# Editing a nanobody against a pyrimidine dimer DNA glycosylase

How can a binder grip a helical surface where hydrophobic side chains lie among acids and amides? It must cover the greasy parts without leaving polar groups unpartnered. This site belongs to a pyrimidine dimer DNA glycosylase from an unclassified Caudoviricetes virus, and the binder is a nanobody. All structures and binding outcomes here are computed, not measured.

Target sequence: MTRINVVPASDLSQKELGGEWKELPRTFTLIKARVAKGQLPCDIKAPSEYVLGKGHVMFFFTRVKYLVDRYTELCNEMLNRGYKPNLEMFNDIIDDVESCIPLAWWGDYTPTASAIEMNVQRMIDNGTR

Starting nanobody: QVQLVESGGGSVQAGGSLRLSCAASGSEYSIYKTGWYRQAPGKQRELVAAIYSNGTPNYADFVKGRFTISRDNAKNTVYLQMNSLKPEDTAVYYCKAFALSPGERPRVEFYWGQGTQVTVSS

Folding the sequences together gives this model.
């Protein structure tokens, strides 16, 4: 479903970049739904490390700083390639996330070598590399 | 790089008015949107008002009708006129700019000011 990459956005194919750009905001929607139910970061049962498949998106639910930084990186890569991302929509999404998601959810993440290797192998397996 | 300097904060009685200013420097940048956020102690930061480069304003529901955001392009300054102030408006007010860097390959960048204290007493 939603795929969050951990390789630099500059390494993504056009298809990979466009896909992640379209899908990443859905993760914010899922987090906001948990917040609206009164859940806390400690209630999230997620893998301890980056995984593909089950738990992939849930790993990021408590790492909103990474997600915001990633979404901004995607926007900037699209601009760098001469694409025309919707900057108003991008900014509105960022403002909404900053206003609606409590600071306790704003963890960061530094991709490990294992996570990067896993992400690259997935792209090879999918034939986008 | 863009630097934002807020001013106009202070103490006022309930029902009073203040005018906040956010002066931007970094003339090579295209500022797409400038906004005011506020944060009271122990509370989450929240959007107050924003203005786009085309002059279109946007307001949070809680300030509707009381605050007016405006822009003076000659001074690269955005203003927040705050009328009918209430004790619950007490917070540090931050200016935030959404900007595109200069050059052939622009980048989206966000800049924050240092904040200015607004205190509204009963």
């Amino acid at each position: 479903m939603t795929r969050i990459n951990v390789v630099p956005a500059s390494d993504l194919s056009q298809k990979e970049l466009g896909g992640e750009w379209k899908e990443l905001p859905r993760t914010f929607t899922l987090i906001k739904a948990r917040v609206a139910k009164g859940q806390l970061p400690c209630d999230i049962k997620a893998p301890s490390e980056y995984v593909l498949g089950k738990g992939h998106v849930m790993f990021f639910f408590t790492r909103v700083k990474y997600l915001v930084d990633r979404y901004t990186e995607l926007c900037n890569e699209m601009l760098n390639r001469g694409y025309k991302p919707n900057l108003e929509m991008f900014n509105d999404i960022i403002d909404d996330v900053e206003s609606c998601i409590p600071l306790a959810w704003w963890g960061d993440y530094t991709p490990t070598a294992s996570a990067i290797e896993m992400n690259v192998q997935r792209m090879i397996d999918n034939g986008t590399r | 790089q863009v630097q934002l300097v807020e001013s106009g904060g202070g103490s006022v009685q309930a029902g009073g008015s203040l005018r906040l200013s956010c002066a931007a420097s970094g003339s090579e940048y295209s500022i797409y949107k400038t906004g005011w956020y506020r944060q009271a102690p122990g509370k989450q930061r929240e959007l107050v008002a924003a203005i786009y480069s085309n002059g279109t304003p946007n307001y949070a529901d809680f300030v509707k009708g009381r605050f007016t955001i405006s822009r003076d392009n000659a001074k690269n300054t955005v203003y927040l006129q705050m009328n009918s102030l209430k004790p619950e408006d007490t917070a540090v007010y931050y200016c935030k700019a959404f900007a595109l860097s200069p050059g052939e390959r622009p980048r989206v960048e966000f800049y924050w000011g240092q904040g200015t204290q607004v205190t509204v007493s009963s």

Numbering is sequential along each chain, without an antibody scheme. Each step edits the incumbent, the best design so far.

## Step 1: Tyr29→Phe/Tyr52→Arg

The binder's Tyr29 in CDR1 has no lasting target contact, while Tyr52 in CDR2 touches target Glu88 and hydrogen-bonds to Asp92. What does changing both do?

Prediction: a large gain, and both edits are carried forward. Arg52 forms salt bridges with both acids, while Phe29 still makes no contact. Charge pairing is the likely reason, though the edits are not tested separately.

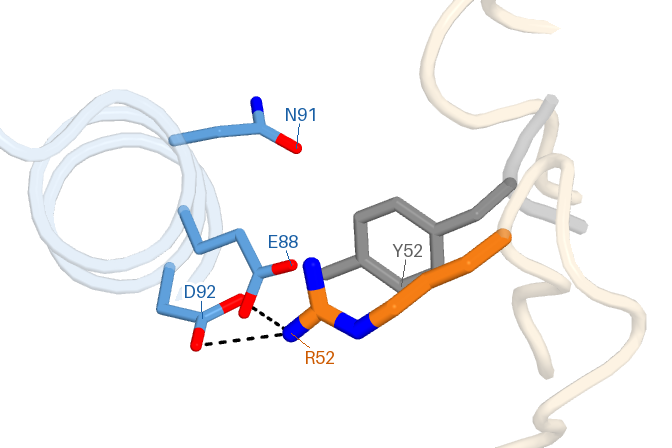
Tyr52→Arg beside target Glu88, Asn91 and Asp92, with the old side chain gray, the new one orange and target residues blue. Dashes in these pictures mark polar contacts in a single prediction; a bond that most other predictions lack is treated as absent in the text.

## Step 2: Phe110→Arg

Phe110 in CDR3 rests against target Phe90 and Ile94. Can a cation replace the ring?

Prediction: affinity is far lower, and no reliable binding arrangement emerges. In this version of the loop, arginine apparently cannot make up for the lost hydrophobic contact.

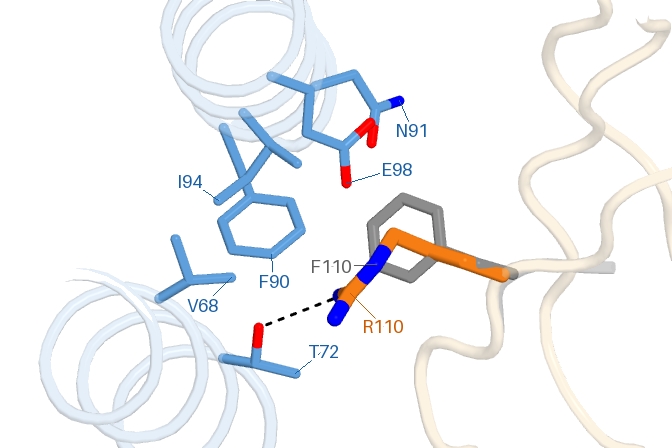
Phe110→Arg near target Phe90, Asn91, Ile94 and Glu98.

## Step 3: Pro106→Leu

Pro106 in CDR3 only grazes target Leu79. How does a longer side chain fare?

Prediction: strongly deleterious, with the binder's placement uncertain. So faint a contact explains little, but proline's ring may help shape the loop.

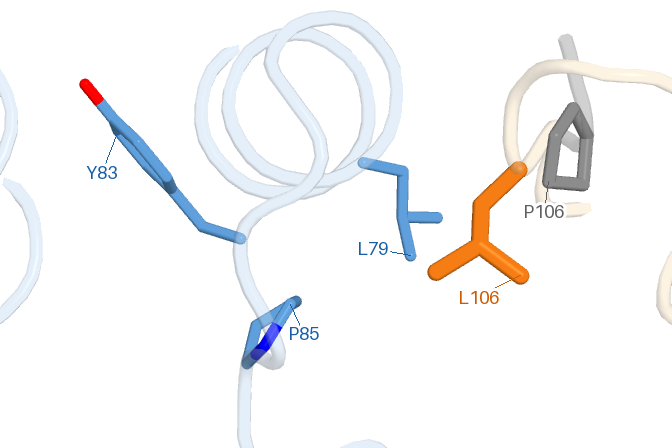
Pro106→Leu, overlaid on the earlier pose, near target Leu79, Tyr83 and Pro85.

## Step 4: Tyr32→Phe

Tyr32 in CDR1 lies against target Glu88. Does its hydroxyl matter?

Prediction: removing it greatly destabilizes the complex, leaving no dependable pose. A polar tip may suit this acidic neighbor, but the contacts do not explain the size of the effect.

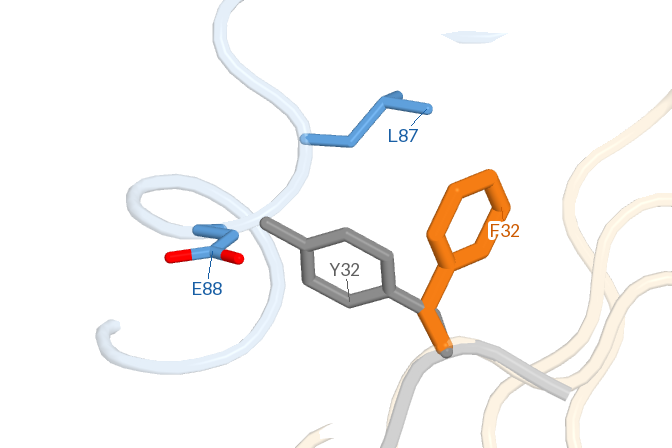
Tyr32→Phe beside target Leu87 and Glu88.

## Step 5: Phe98→Ala

Phe98 in CDR3 covers target Leu87, Phe90 and Asn91. Is a methyl group enough?

Prediction: a large loss, with no convincing docking. Alanine is probably too short to fill the space over this hydrophobic patch.

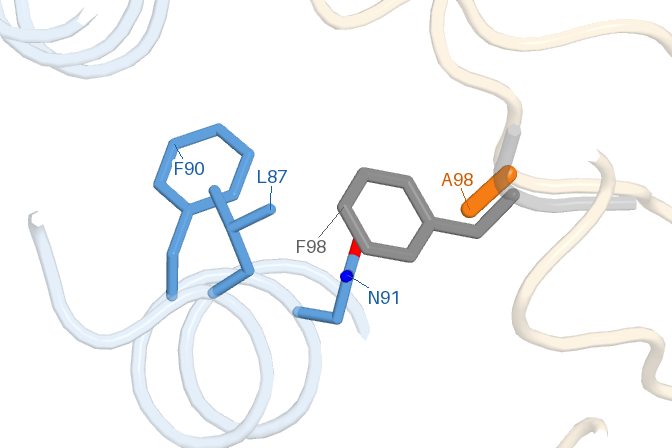
Phe98→Ala near target Leu87, Phe90 and Asn91.

## Step 6: Phe110→Leu

The incumbent's Phe110 still meets target Phe90 and Ile94. Will another hydrophobic residue serve?

Prediction: affinity falls sharply and the pose is unresolved. Greasiness alone seems insufficient, perhaps because leucine lacks the ring's reach and shape.

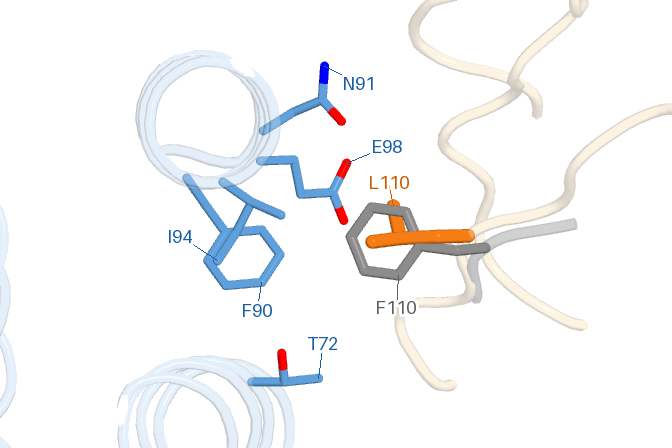
Phe110→Leu near target Phe90, Asn91, Ile94 and Glu98.

## Step 7: Leu100→Val/Val108→His

In CDR3, Leu100 touches target Leu87, while Val108 contacts Phe90 and makes a backbone hydrogen bond to Asn76. What follows from shortening one and making the other polar?

Prediction: deleterious, with the nanobody docked differently. His108 hydrogen-bonds to target Lys65, Asp69 and Thr72, and Val100 just brushes Thr72. These contacts seem a poor trade for the hydrophobic patch, though neither edit can be blamed alone.

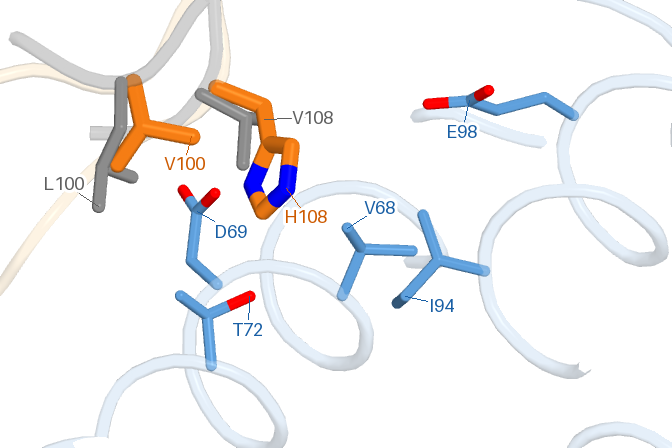
Leu100→Val/Val108→His, with the old binder overlaid on the new pose, near target Val68, Asp69 and Thr72.

## Step 8: Arg52→Ser

Arg52 pairs with target Glu88 and Asp92. Can a small polar residue stand in?

Prediction: the complex is much less stable. Ser52 loses touch with the target, supporting the idea that reach and positive charge help here.

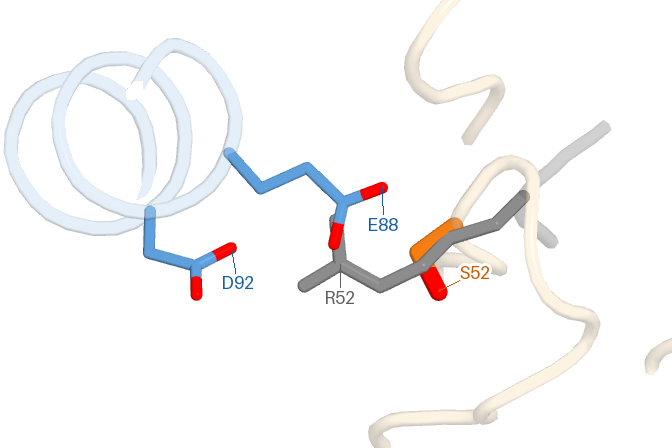
Arg52→Ser beside target Glu88 and Asp92.

## Step 9: Leu100→Asn/Pro106→Thr

Leu100 leans on target Leu87, and Pro106 skims Leu79. How do polar replacements fare?

Prediction: a large loss, without a trustworthy pose. Polar groups may suit these target leucines poorly, or the loop may lose its shape. The two edits' effects cannot be separated.

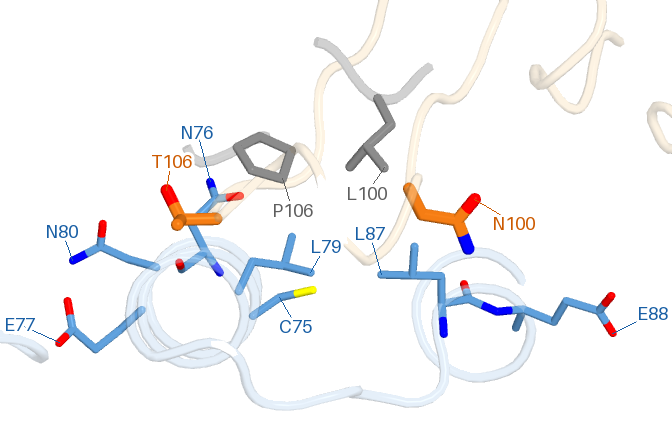
Leu100→Asn/Pro106→Thr, overlaid on the earlier pose, near target Asn76, Leu79, Asn80 and Leu87.

## Step 10: Arg107→Leu

Arg107 in CDR3 lies along target Asn76. Could leucine provide that contact?

Prediction: strongly deleterious, and the binder finds no clear placement. The contact alone does not explain this, though positive charge may help near such an acidic surface.

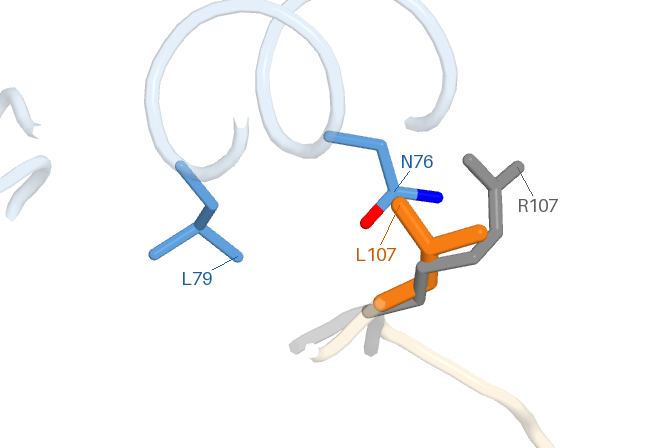
Arg107→Leu near target Asn76 and Leu79.

## Step 11: Glu109→Gly

Glu109 in CDR3 makes no persistent target contact. Does removing its side chain change anything?

Prediction: affinity is higher, and this design becomes the incumbent. Gly109 also makes no contact, but Pro106 settles against target Leu79 and Val108 reaches Leu87. Hydrogen bonds from framework residues Tyr37, Gln44 and Leu47 are lost. Glycine may let the loop seat better, and dropping a negative charge may reduce repulsion.

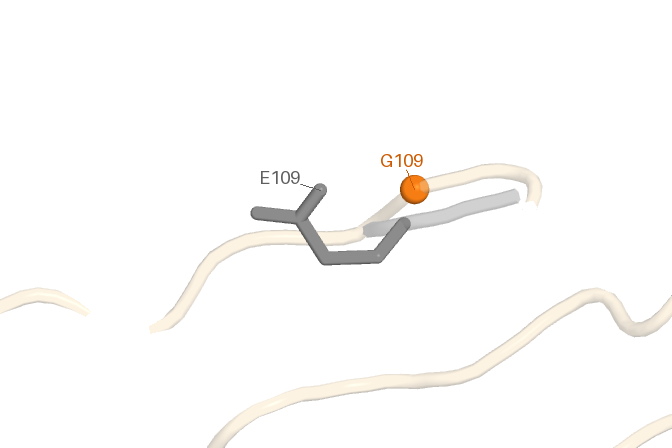
Glu109→Gly, with no target residue close enough to draw.

## Step 12: Leu100→Ser

Leu100 now only lightly contacts target Leu79 and Leu87. Is it dispensable?

Prediction: the edit greatly destabilizes the complex. Ser100 makes no stable contact, and Val108 replaces Pro106 against Leu79. Leucine's bulk may support the loop's hydrophobic face.

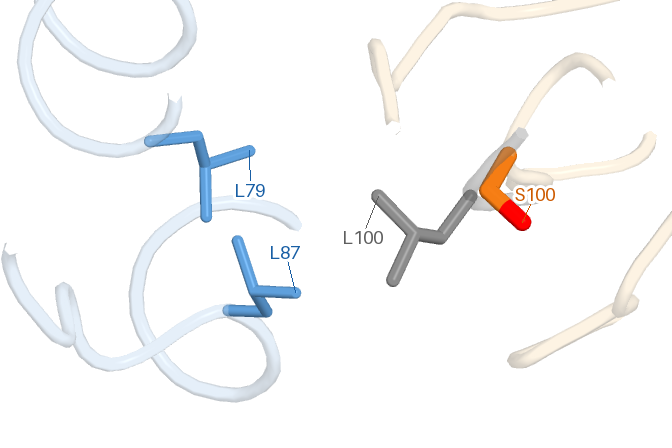
Leu100→Ser near target Leu79 and Leu87.

## Step 13: Pro106→Leu

With Gly109 present, Pro106 sits against target Leu79. How does leucine do in this setting?

Prediction: a loss. Leu106 only brushes Leu79 and Asn80, and new contacts from Val108 to target Cys75 and Phe90 apparently do not compensate. Proline's compact, rigid ring probably fits better.

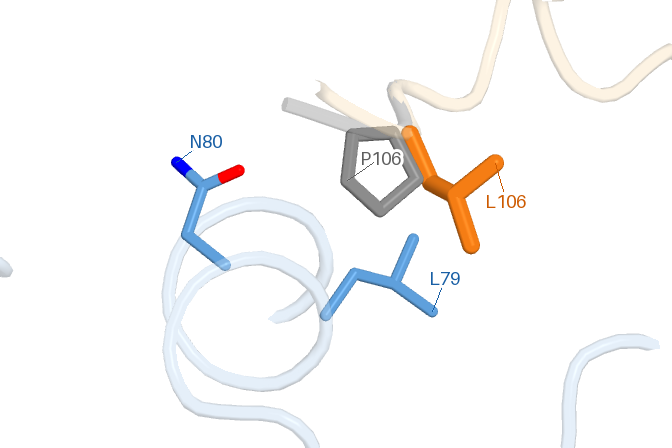
Pro106→Leu beside target Leu79 and Asn80.

## Step 14: Phe110→Arg

Phe110, now following a glycine, still contacts target Phe90 and Ile94. What does arginine do here?

Prediction: beneficial, and the edit is kept. Arg110 retains the Ile94 contact, hydrogen-bonds to Asn91 and forms salt bridges with Asp95 and Glu98, while the binder's Val108 gains contact with Cys75 and Phe90. Only Gly109 distinguishes this design from that of step 2. Glycine may let arginine reach the acids, or Glu109 may have competed for its charge.

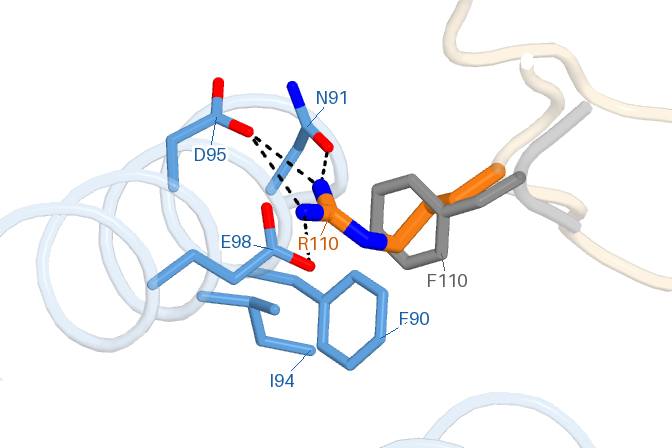
Phe110→Arg among target Phe90, Asn91, Ile94, Asp95 and Glu98.

## Step 15: Val108→Gln

Val108 nestles among target Cys75, Leu87 and Phe90, its backbone hydrogen-bonded to Asn76. Can an amide take its place?

Prediction: affinity is far lower. The pose shifts, Gln108 has no firm contact, and the binder's Phe98 leaves Leu87 and Phe90. A longer, polar side chain likely disrupts this hydrophobic cluster.

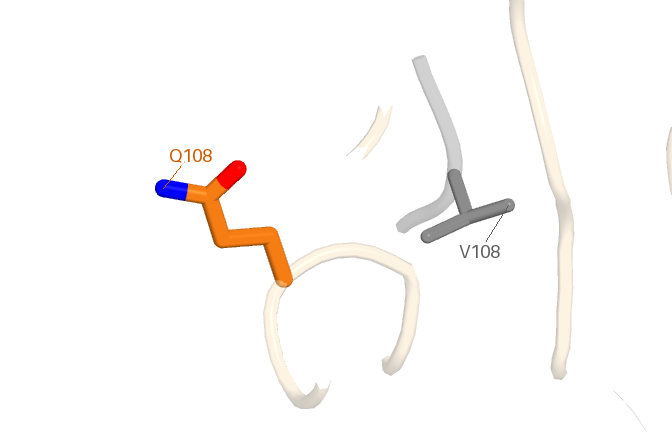
Val108→Gln, with the old binder overlaid on the new pose and no target residue close enough to draw.

## What the target wants

The best design comes from step 14 and carries Tyr29→Phe/Tyr52→Arg/Glu109→Gly/Phe110→Arg. Its interface is confidently modelled, and its predicted affinity is far higher than the starting nanobody's.

Final nanobody: QVQLVESGGGSVQAGGSLRLSCAASGSEFSIYKTGWYRQAPGKQRELVAAIRSNGTPNYADFVKGRFTISRDNAKNTVYLQMNSLKPEDTAVYYCKAFALSPGERPRVGRYWGQGTQVTVSS

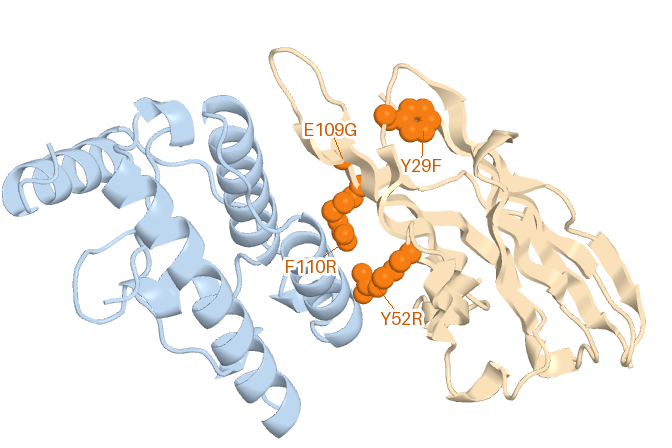
The final complex, with the target pale blue, the binder pale orange and side chains that differ from the start as orange spheres.

The predictions favor a hydrophobic center bordered by positive charge. The binder's Phe98, Leu100, Pro106 and Val108 cover target Cys75, Leu79, Leu87 and Phe90. Its Lys33, Arg52, Lys96 and Arg110 pair with the target's acidic stretch of Asp92, Asp95 and Glu98, although neither lysine is tested. Binder Tyr32 and Arg107 are also worth keeping, for less clear reasons.

The predictions disfavor shrinking the central side chains or making them polar, replacing Pro106, and putting serine at 52 or leucine at 110. At binder position 110, they favor phenylalanine beside Glu109 but arginine beside Gly109, so choose those neighbors together.